Engineer: The target is DNA-binding protein H-NS-like C-terminal domain-containing protein: MATYKQLVAEKAALEAKLVEARATEVAGVIEQIQTLMAEYELTVDDLAPRRRRGRPAAGDKPKAAAKEKASLPAKYMDPKTGATWTGRGRAPAWLGKNRDKFLIPEA

The starting antibody Fv, with each chain numbered sequentially, is: VH: QVQLQESGPGLVKPSETLSLTCTVSGFSISNSVIHWVRQAPGKGLEWLGVINGKGVAAYNTPFTSRLTISVDTSKNQFSLKLSSVTAADTAVYYCARTDRDDNVHWGQGTLVTVSS VL: EIVLTQSPDFQSVTPKEKVTITCRASQSVDSDLHWYQQKPDQSPKLLIKHASTLVSGIPSRFSGSGSGTDFTLTINSLEAEDAATYYCQQDYALHNTFGQGTKLEIK

A model of the two together, with the target as the first chain:
Amino acid sequence: MATYKQLVAEKAALEAKLVEARATEVAGVIEQIQTLMAEYELTVDDLAPRRRRGRPAAGDKPKAAAKEKASLPAKYMDPKTGATWTGRGRAPAWLGKNRDKFLIPEA
Amino acid sequence: QVQLQESGPGLVKPSETLSLTCTVSGFSISNSVIHWVRQAPGKGLEWLGVINGKGVAAYNTPFTSRLTISVDTSKNQFSLKLSSVTAADTAVYYCARTDRDDNVHWGQGTLVTVSS
Amino acid sequence: EIVLTQSPDFQSVTPKEKVTITCRASQSVDSDLHWYQQKPDQSPKLLIKHASTLVSGIPSRFSGSGSGTDFTLTINSLEAEDAATYYCQQDYALHNTFGQGTKLEIK
């Protein structure tokens, strides 16, 4: 029937299939999450647990302030949904072809 | 049920800062878009600006140097400050919420008179 | 800036007649054009959204049509309570604008 060598080969083949299947399924789940986030106007910050209520961390810069200093300001906003984009990276689908109509004027 | 109510002083002296609040209920601030609109007596509607629940705002061009719109999520309040006011800023001021289905809910408005 | 020009500025109308108000945009706003009614000492009230969609609770005698640059609000069989000022509004761009208004009076 099956030899030890055959069983080792079958295990390796099955493990490779599991890695591939997981990658495909995770990609599908991510796509569904992104669709729901767009539909309900959620951001990554909306998904984060609400837990930074305590005292500032020791040191020169509070974690919240340092994080905000690292982020770029929004350059575009959808007036219907309030969604924003910094202008960097992949453009959101809601911008369409005429992105200038969503541009936030600089002061 | 969605409710918006503007409040502030009825009278502001010229050159001072007009300060209004819009107190809201019945919806999530984080998922909200609030517009500010004003109407001078006997005149049409004038769009002032917009803000989202994260505090990102955009202003009508003539107001960019004088107008600040902000949000305080802990108080369920949006705020408007207009500096260096003149008699031309006398108006009824409204806040209005739009949702993603383009439904709109208006506050009742508050009259601000700029007079010495 | 997208300018909305309404016509007429003023109209005195007999009850039961058909009323037509137009709004012309200085550039295409697709169907992102909305109609408001405002009675004295009241907040604006949304009648028509997206050029032609009647808002829930608004009487069916109100209708809207158009796309692009030319839009029409129609009141079939005017009633006394329809005496008001009517505004068109676009939210196609981040910078919203309103038309100058059309005042309807009852003869």
């Amino acid at each position: 029937m099956a030899t030890y060598k055959q069983l080792v080969a079958e295990k390796a083949a099955l493990e490779a299939k599991l890695v591939e299947a997981r990658a495909t399924e995770v990609a599908g789940v991510i796509e569904q999450i992104q669709t729901l986030m767009a539909e309900y106007e959620l951001t990554v910050d909306d998904l984060a647990p609400r837990r930074r209520r305590g005292r500032p961390a020791a040191g020169d810069k509070p974690k919240a302030a340092a994080k905000e200093k690292a982020s770029l300001p929004a350059k575009y906003m959808d007036p219907k949904t309030g969604a924003t984009w910094t202008g960097r990276g992949r453009a959101p689908a809601w911008l369409g072809k005429n992105r200038d109509k969503f541009l936030i004027p600089e002061a | 049920q969605v409710q918006l109510q503007e409040s502030g002083p009825g009278l502001v002296k010229p050159s001072e800062t007009l300060s209004l609040t819009c107190t809201v209920s019945g919806f999530s601030i984080s998922n909200s878009v609030i517009h500010w609109v004003r109407q001078a007596p006997g005149k049409g509607l004038e769009w002032l600006g917009v803000i989202n629940g994260k505090g990102v705002a955009a202003y009508n061009t003539p107001f960019t140097s004088r107008l600040t719109i902000s949000v305080d999520t802990s108080k369920n309040q949006f705020s408007l400050k207009l500096s260096s006011v003149t008699a031309a800023d006398t108006a009824v001021y409204y806040c209005a919420r739009t949702d993603r289905d383009d439904n709109v809910h208006w506050g009742q408005g508050t009259l601000v008179t700029v007079s010495s | 800036e997208i300018v909305l020009t309404q016509s007429p500025d003023f109209q005195s109308v007999t009850p039961k007649e058909k009323v037509t108000i137009t709004c012309r945009a200085s550039q295409s706003v697709d169907s992102d054009l909305h109609w408001y009614q405002q009675k004295p000492d009241q907040s604006p009230k949304l009648l028509i959204k997206h050029a032609s969609t009647l808002v829930s609770g608004i009487p069916s005698r109100f209708s809207g049509s158009g796309s692009g640059t030319d839009f029409t609000l129609t009141i079939n069989s005017l009633e006394a309570e329809d005496a008001a000022t009517y505004y068109c509004q676009q939210d196609y761009a981040l910078h919203n604008t309103f038309g100058q208004g059309t005042k309807l009076e009852i003869k």

All structures and binding effects here are computed by a model, not measured.

The first trial is light H95→L. What does it do?

Analyst: The starting design has no reliable placement on the target, so the histidine's contacts are unknown. The edit is a predicted gain and becomes the running best. Leucine rests against target P105, whose nonpolar ring probably suits it better than a polar side chain.

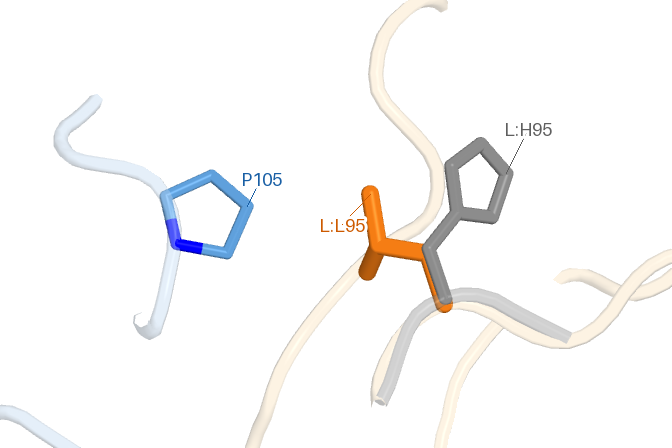
Light H95→L beside target P105, with the old side chain gray, the new one orange and the target blue. These views use one predicted model apiece and draw its polar contacts as dashes; the text follows the consensus of the predictions, so the two can differ.

Engineer: What about heavy D102→E + light D32→N + light A93→R?

Analyst: Both aspartates form salt bridges with target K80, and the alanine grazes target P79 and K101. The variant is predicted to bind worse and is dropped. The model cannot place it with confidence. Disturbing both bridges may be costly, but no single edit can be blamed.

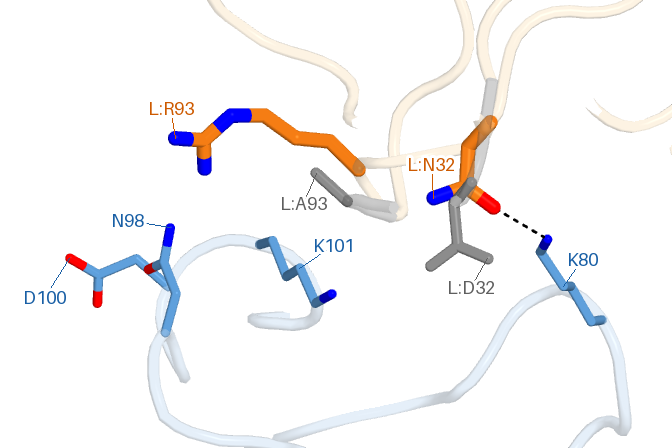
Light A93→R + light D32→N with target K80, N98, D100 and K101.

Engineer: And heavy N31→Q + heavy A57→L + heavy T98→E + light D32→N?

Analyst: Heavy N31 has no lasting contact, heavy A57 brushes target M77 and I104, heavy T98 brushes target P79 and K80, and light D32 pairs with that lysine. The predicted loss is large. No dependable pose emerges, so crowding by the bigger side chains is only a guess.

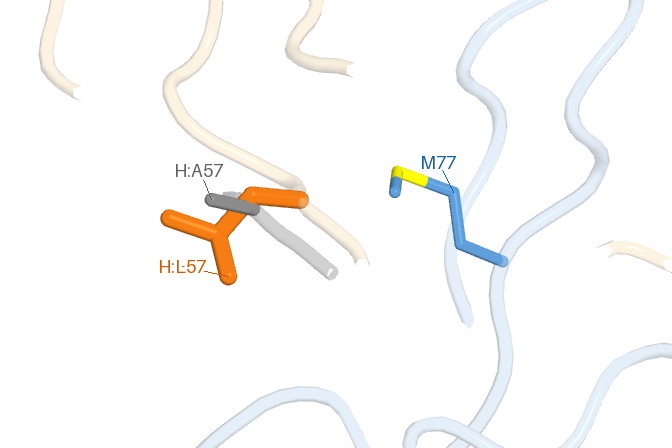
Heavy A57→L with target M77.

Engineer: How does light Y92→D fare?

Analyst: The tyrosine lies against target K101 and makes a backbone hydrogen bond to it. The edit is predicted to be tolerated, with about no change, and is not kept. Aspartate still contacts the lysine and forms a salt bridge, perhaps an even trade for what tyrosine offers.

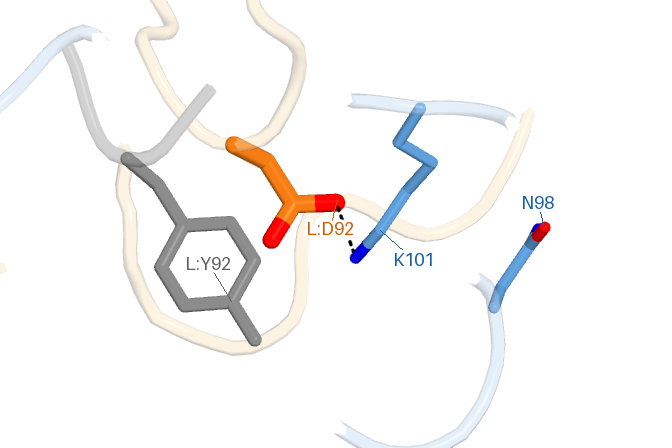
Light Y92→D with target N98 and K101.

Engineer: What happens with heavy N52→T?

Analyst: The asparagine sits against target M77 and G82 and hydrogen-bonds to the glycine's backbone. By the model, the variant is less likely to bind. Threonine keeps the packing but loses the bond, probably because its reach is shorter. New contacts, heavy A58 with target I104 and heavy T64 with target A107, do not compensate.

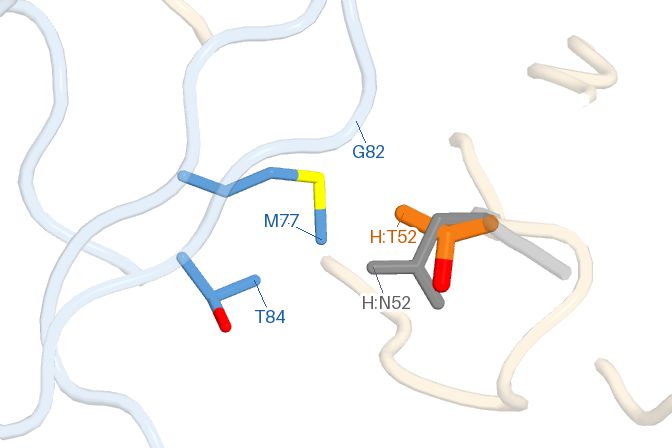
Heavy N52→T with target M77, G82 and T84.

Engineer: And heavy N31→T?

Analyst: This asparagine has no steady partner on the target. Predicted binding is about the same, so the running best stays. Threonine only skims target T81, apparently too lightly to matter.

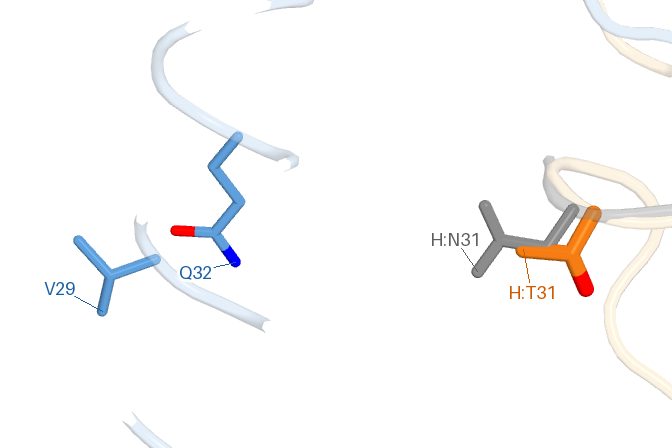
Heavy N31→T with target V29 and Q32.

Engineer: What does heavy D102→E do alone?

Analyst: The aspartate makes a salt bridge with target K80. The edit is predicted to be advantageous and is carried forward. Glutamate only grazes the lysine here, while heavy V50 replaces heavy V56 against target M77. The fit may shift favorably, but the contacts do not clearly explain the gain.

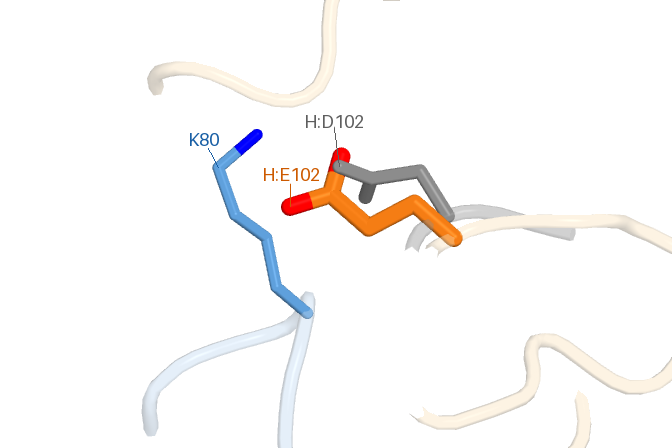
Heavy D102→E with target K80.

Engineer: How about heavy Y59→R + light Y92→D + light A93→R?

Analyst: Heavy Y59 brushes target P105, light Y92 has its packing and backbone bond with target K101, and light A93 skims target P79 and K101. This variant is predicted to bind better and becomes the running best. Heavy R59 lightly touches target P105 and A107. Light D92 forms a salt bridge with target K101, and light R93 lies against that lysine despite their like charges. The neighboring acid may ease the repulsion, though the credit belongs to the group.

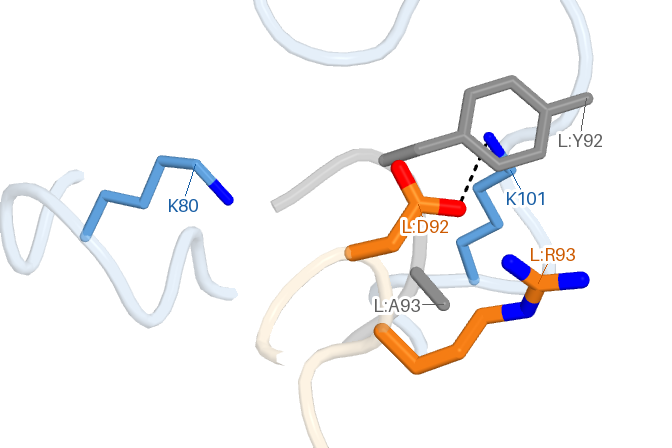
Light Y92→D + light A93→R with target K80 and K101.

Engineer: What comes of heavy T98→R + heavy R100→S + heavy E102→D + light R93→E?

Analyst: Heavy T98 and E102 graze target K80, heavy R100 has no stable contact, and light R93 rests on target K101. The result is a predicted loss. Heavy R98 presses on target K80, light E93 contacts target K101, and heavy S100 and D102 find no steady partner. Light D91 loses its salt bridge to target K80, possibly because the incoming arginine disturbs the lysine.

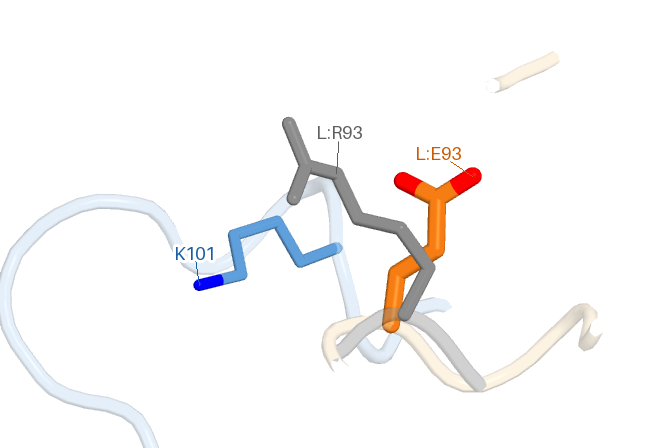
Light R93→E with target K101.

Engineer: And light R93→Q by itself?

Analyst: The arginine lies along target K101, positive charge near positive charge. Replacing it is predicted to be damaging. Glutamine keeps the contact and removes the like charge, so the contacts do not explain the loss. An apparent charge conflict is not always worth removing.

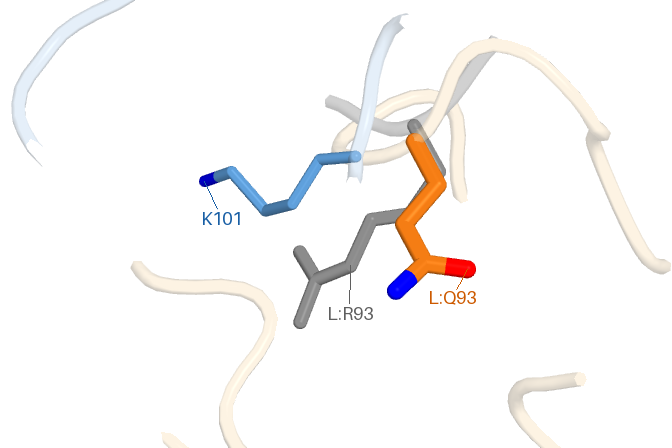
Light R93→Q with target K101.

Engineer: What about light D32→R + light D92→G + light R93→Y?

Analyst: Light D32 and D92 form salt bridges with target K80 and K101 respectively, and light R93 flanks the latter. The variant is predicted to bind worse. Light R32 meets target K80, light G92 brushes target K101 and F102, and light Y93 rests on target K101. Both bridges vanish, as does the one from light D91 to target K80, which suggests the lysines need acidic partners.

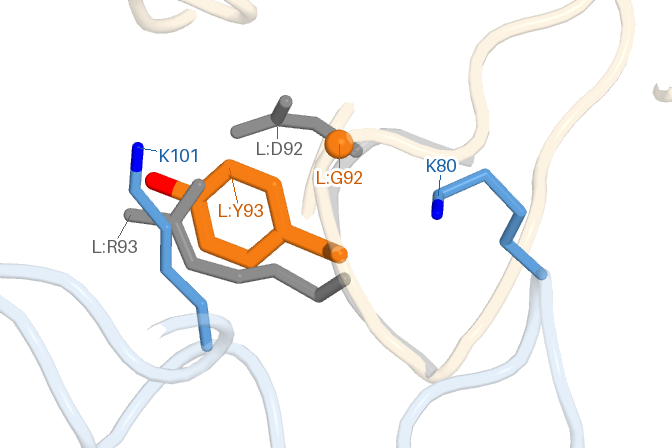
Light R93→Y + light D92→G with target K80 and K101.

Engineer: How does heavy I29→V do?

Analyst: The isoleucine makes no persistent target contact. The edit is predicted to be neutral and is not kept. Valine makes none either, which likely explains the result.

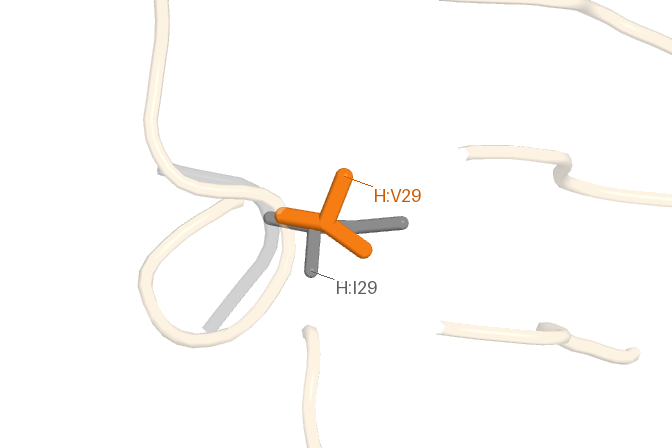
Heavy I29→V, with no target residue near enough to draw.

Engineer: And heavy A58→I?

Analyst: The alanine just reaches target I104 and P105. The variant is far less likely to bind, by the model, and has no convincing pose. A bulky, branched side chain probably cannot fit there.

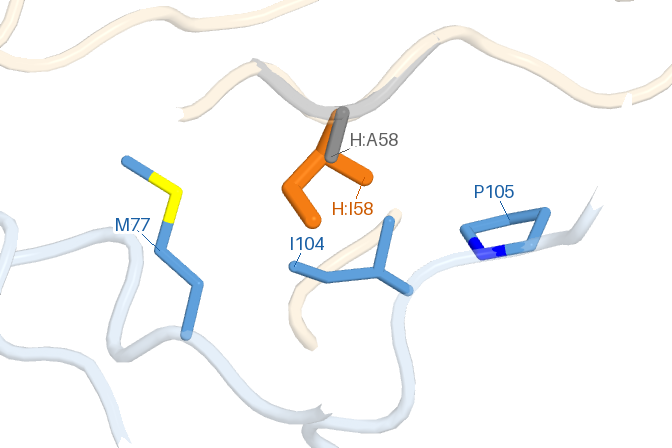
Heavy A58→I with target M77, I104 and P105.

Engineer: What happens with heavy K54→E + heavy R59→Y + light D92→Y + light L94→F?

Analyst: Heavy K54 has no steady partner, heavy R59 skims target P105 and A107, and light D92 pairs with target K101. Light L94 nestles among target M77, P79, F102 and I104, and its backbone hydrogen-bonds to that of target K101. A large predicted loss follows, with no trustworthy pose. Phenylalanine may overfill the leucine's site, but that edit is not isolated.

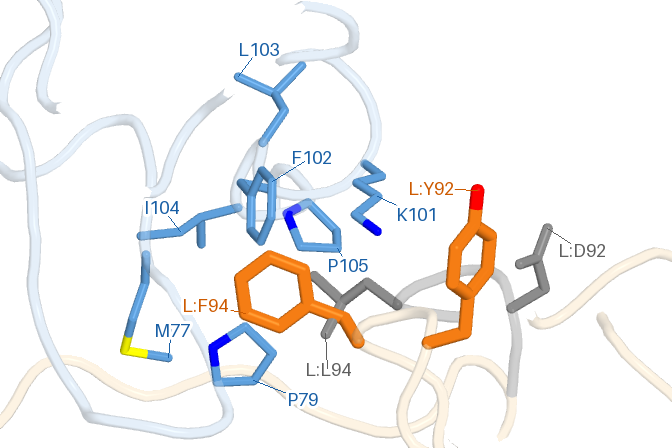
Light L94→F + light D92→Y with target M77, P79 and K101 through P105.

Engineer: And heavy R59→Y + heavy T98→L + light R93→E?

Analyst: Heavy R59 brushes target P105 and A107, heavy T98 grazes target K80, and light R93 lies against target K101. Together the edits are predicted to be damaging. Tyrosine skims target P105, leucine presses on target K80, and glutamate contacts target K101 without a salt bridge. Losing light R93 may contribute, given the glutamine result.

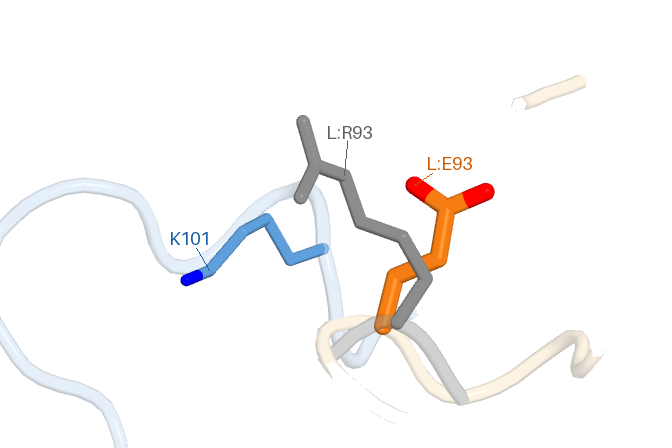
Light R93→E beside target K101.

Engineer: How about heavy S32→A + heavy R100→P + light D30→E + light D32→N?

Analyst: Neither heavy residue has a lasting contact, while light D30 and D32 form salt bridges with target K101 and K80 respectively. This is a predicted gain and the new running best. Light E30 keeps its bridge, light N32 hydrogen-bonds to target K80, and the heavy positions still lack steady partners. Proline might stiffen its loop, or glutamate might reach more comfortably, but neither is isolated. Light D32→N also appears in two losing trials, so the accompanying residues seem to matter.

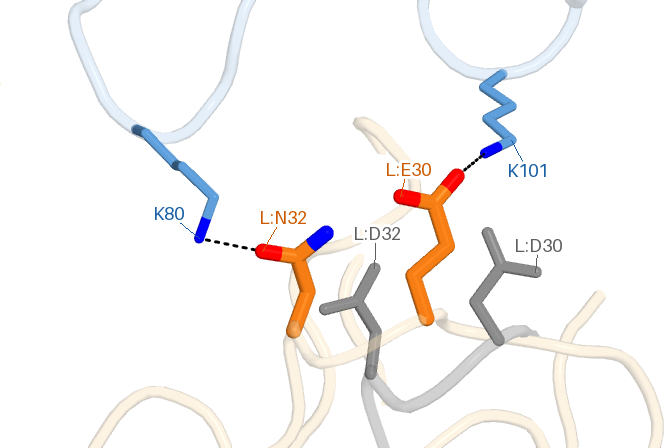
Light D32→N + light D30→E with target K80 and K101.

Engineer: What comes of heavy N52→M + heavy K54→L + light H50→W + light D91→Y?

Analyst: Heavy N52 contacts target M77 and bonds to the backbone of target G82, and heavy K54 has no stable contact. Light H50 grazes target K80, which light D91 holds in a salt bridge. The variant is predicted to bind far worse and cannot be placed reliably. Removing two polar anchors while adding bulk is a plausible cause.

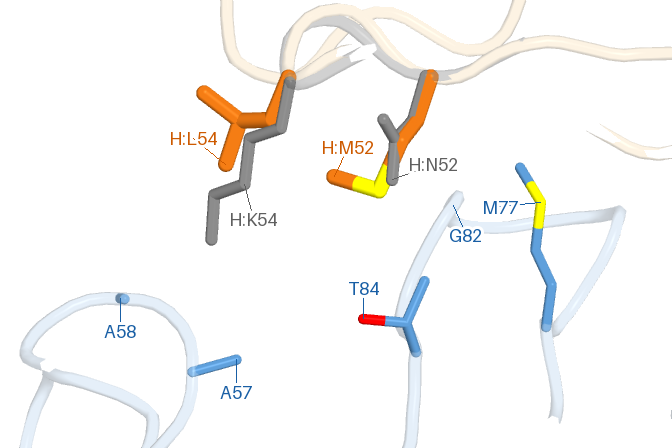
Heavy N52→M + heavy K54→L with target A57, A58, M77, G82 and T84.

Engineer: Which design is best overall?

Analyst: The one from the sixteenth trial, carrying heavy S32→A + Y59→R + R100→P + D102→E and light D30→E + D32→N + Y92→D + A93→R + H95→L. It is predicted to bind far better than the start, with moderate confidence in the modelled interface. Its sequence is: VH: QVQLQESGPGLVKPSETLSLTCTVSGFSISNAVIHWVRQAPGKGLEWLGVINGKGVAARNTPFTSRLTISVDTSKNQFSLKLSSVTAADTAVYYCARTDPDENVHWGQGTLVTVSS VL: EIVLTQSPDFQSVTPKEKVTITCRASQSVESNLHWYQQKPDQSPKLLIKHASTLVSGIPSRFSGSGSGTDFTLTINSLEAEDAATYYCQQDDRLLNTFGQGTKLEIK

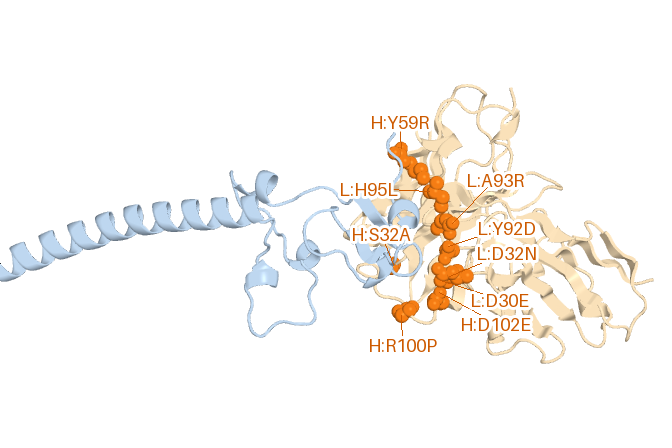
The whole final complex, with the target pale blue, the binder pale orange and side chains that differ from the start as orange spheres.

Engineer: What does this target want from a binder?

Analyst: The predictions favor acidic and polar partners around two lysines. In the final design, target K80 takes salt bridges from light D91 and heavy E102, plus a hydrogen bond from light N32. Target K101 pairs with light E30 and D92, yet arginine is favored over glutamine at light 93.

They also favor aliphatic side chains on the nonpolar patch: light L94 among target M77, P79, F102 and I104, light L95 on target P105, and heavy V50 on target M77. Polar heavy N52 and H35 supply hydrogen bonds to the target backbone at G82 and P79 respectively.

Single edits argue against enlarging heavy A58, giving up the heavy N52 hydrogen bond, or replacing light R93. Grouped edits argue, less certainly, against aromatics at light 91 and 94, larger residues at heavy 98, and stripping several acids from around the target's lysines.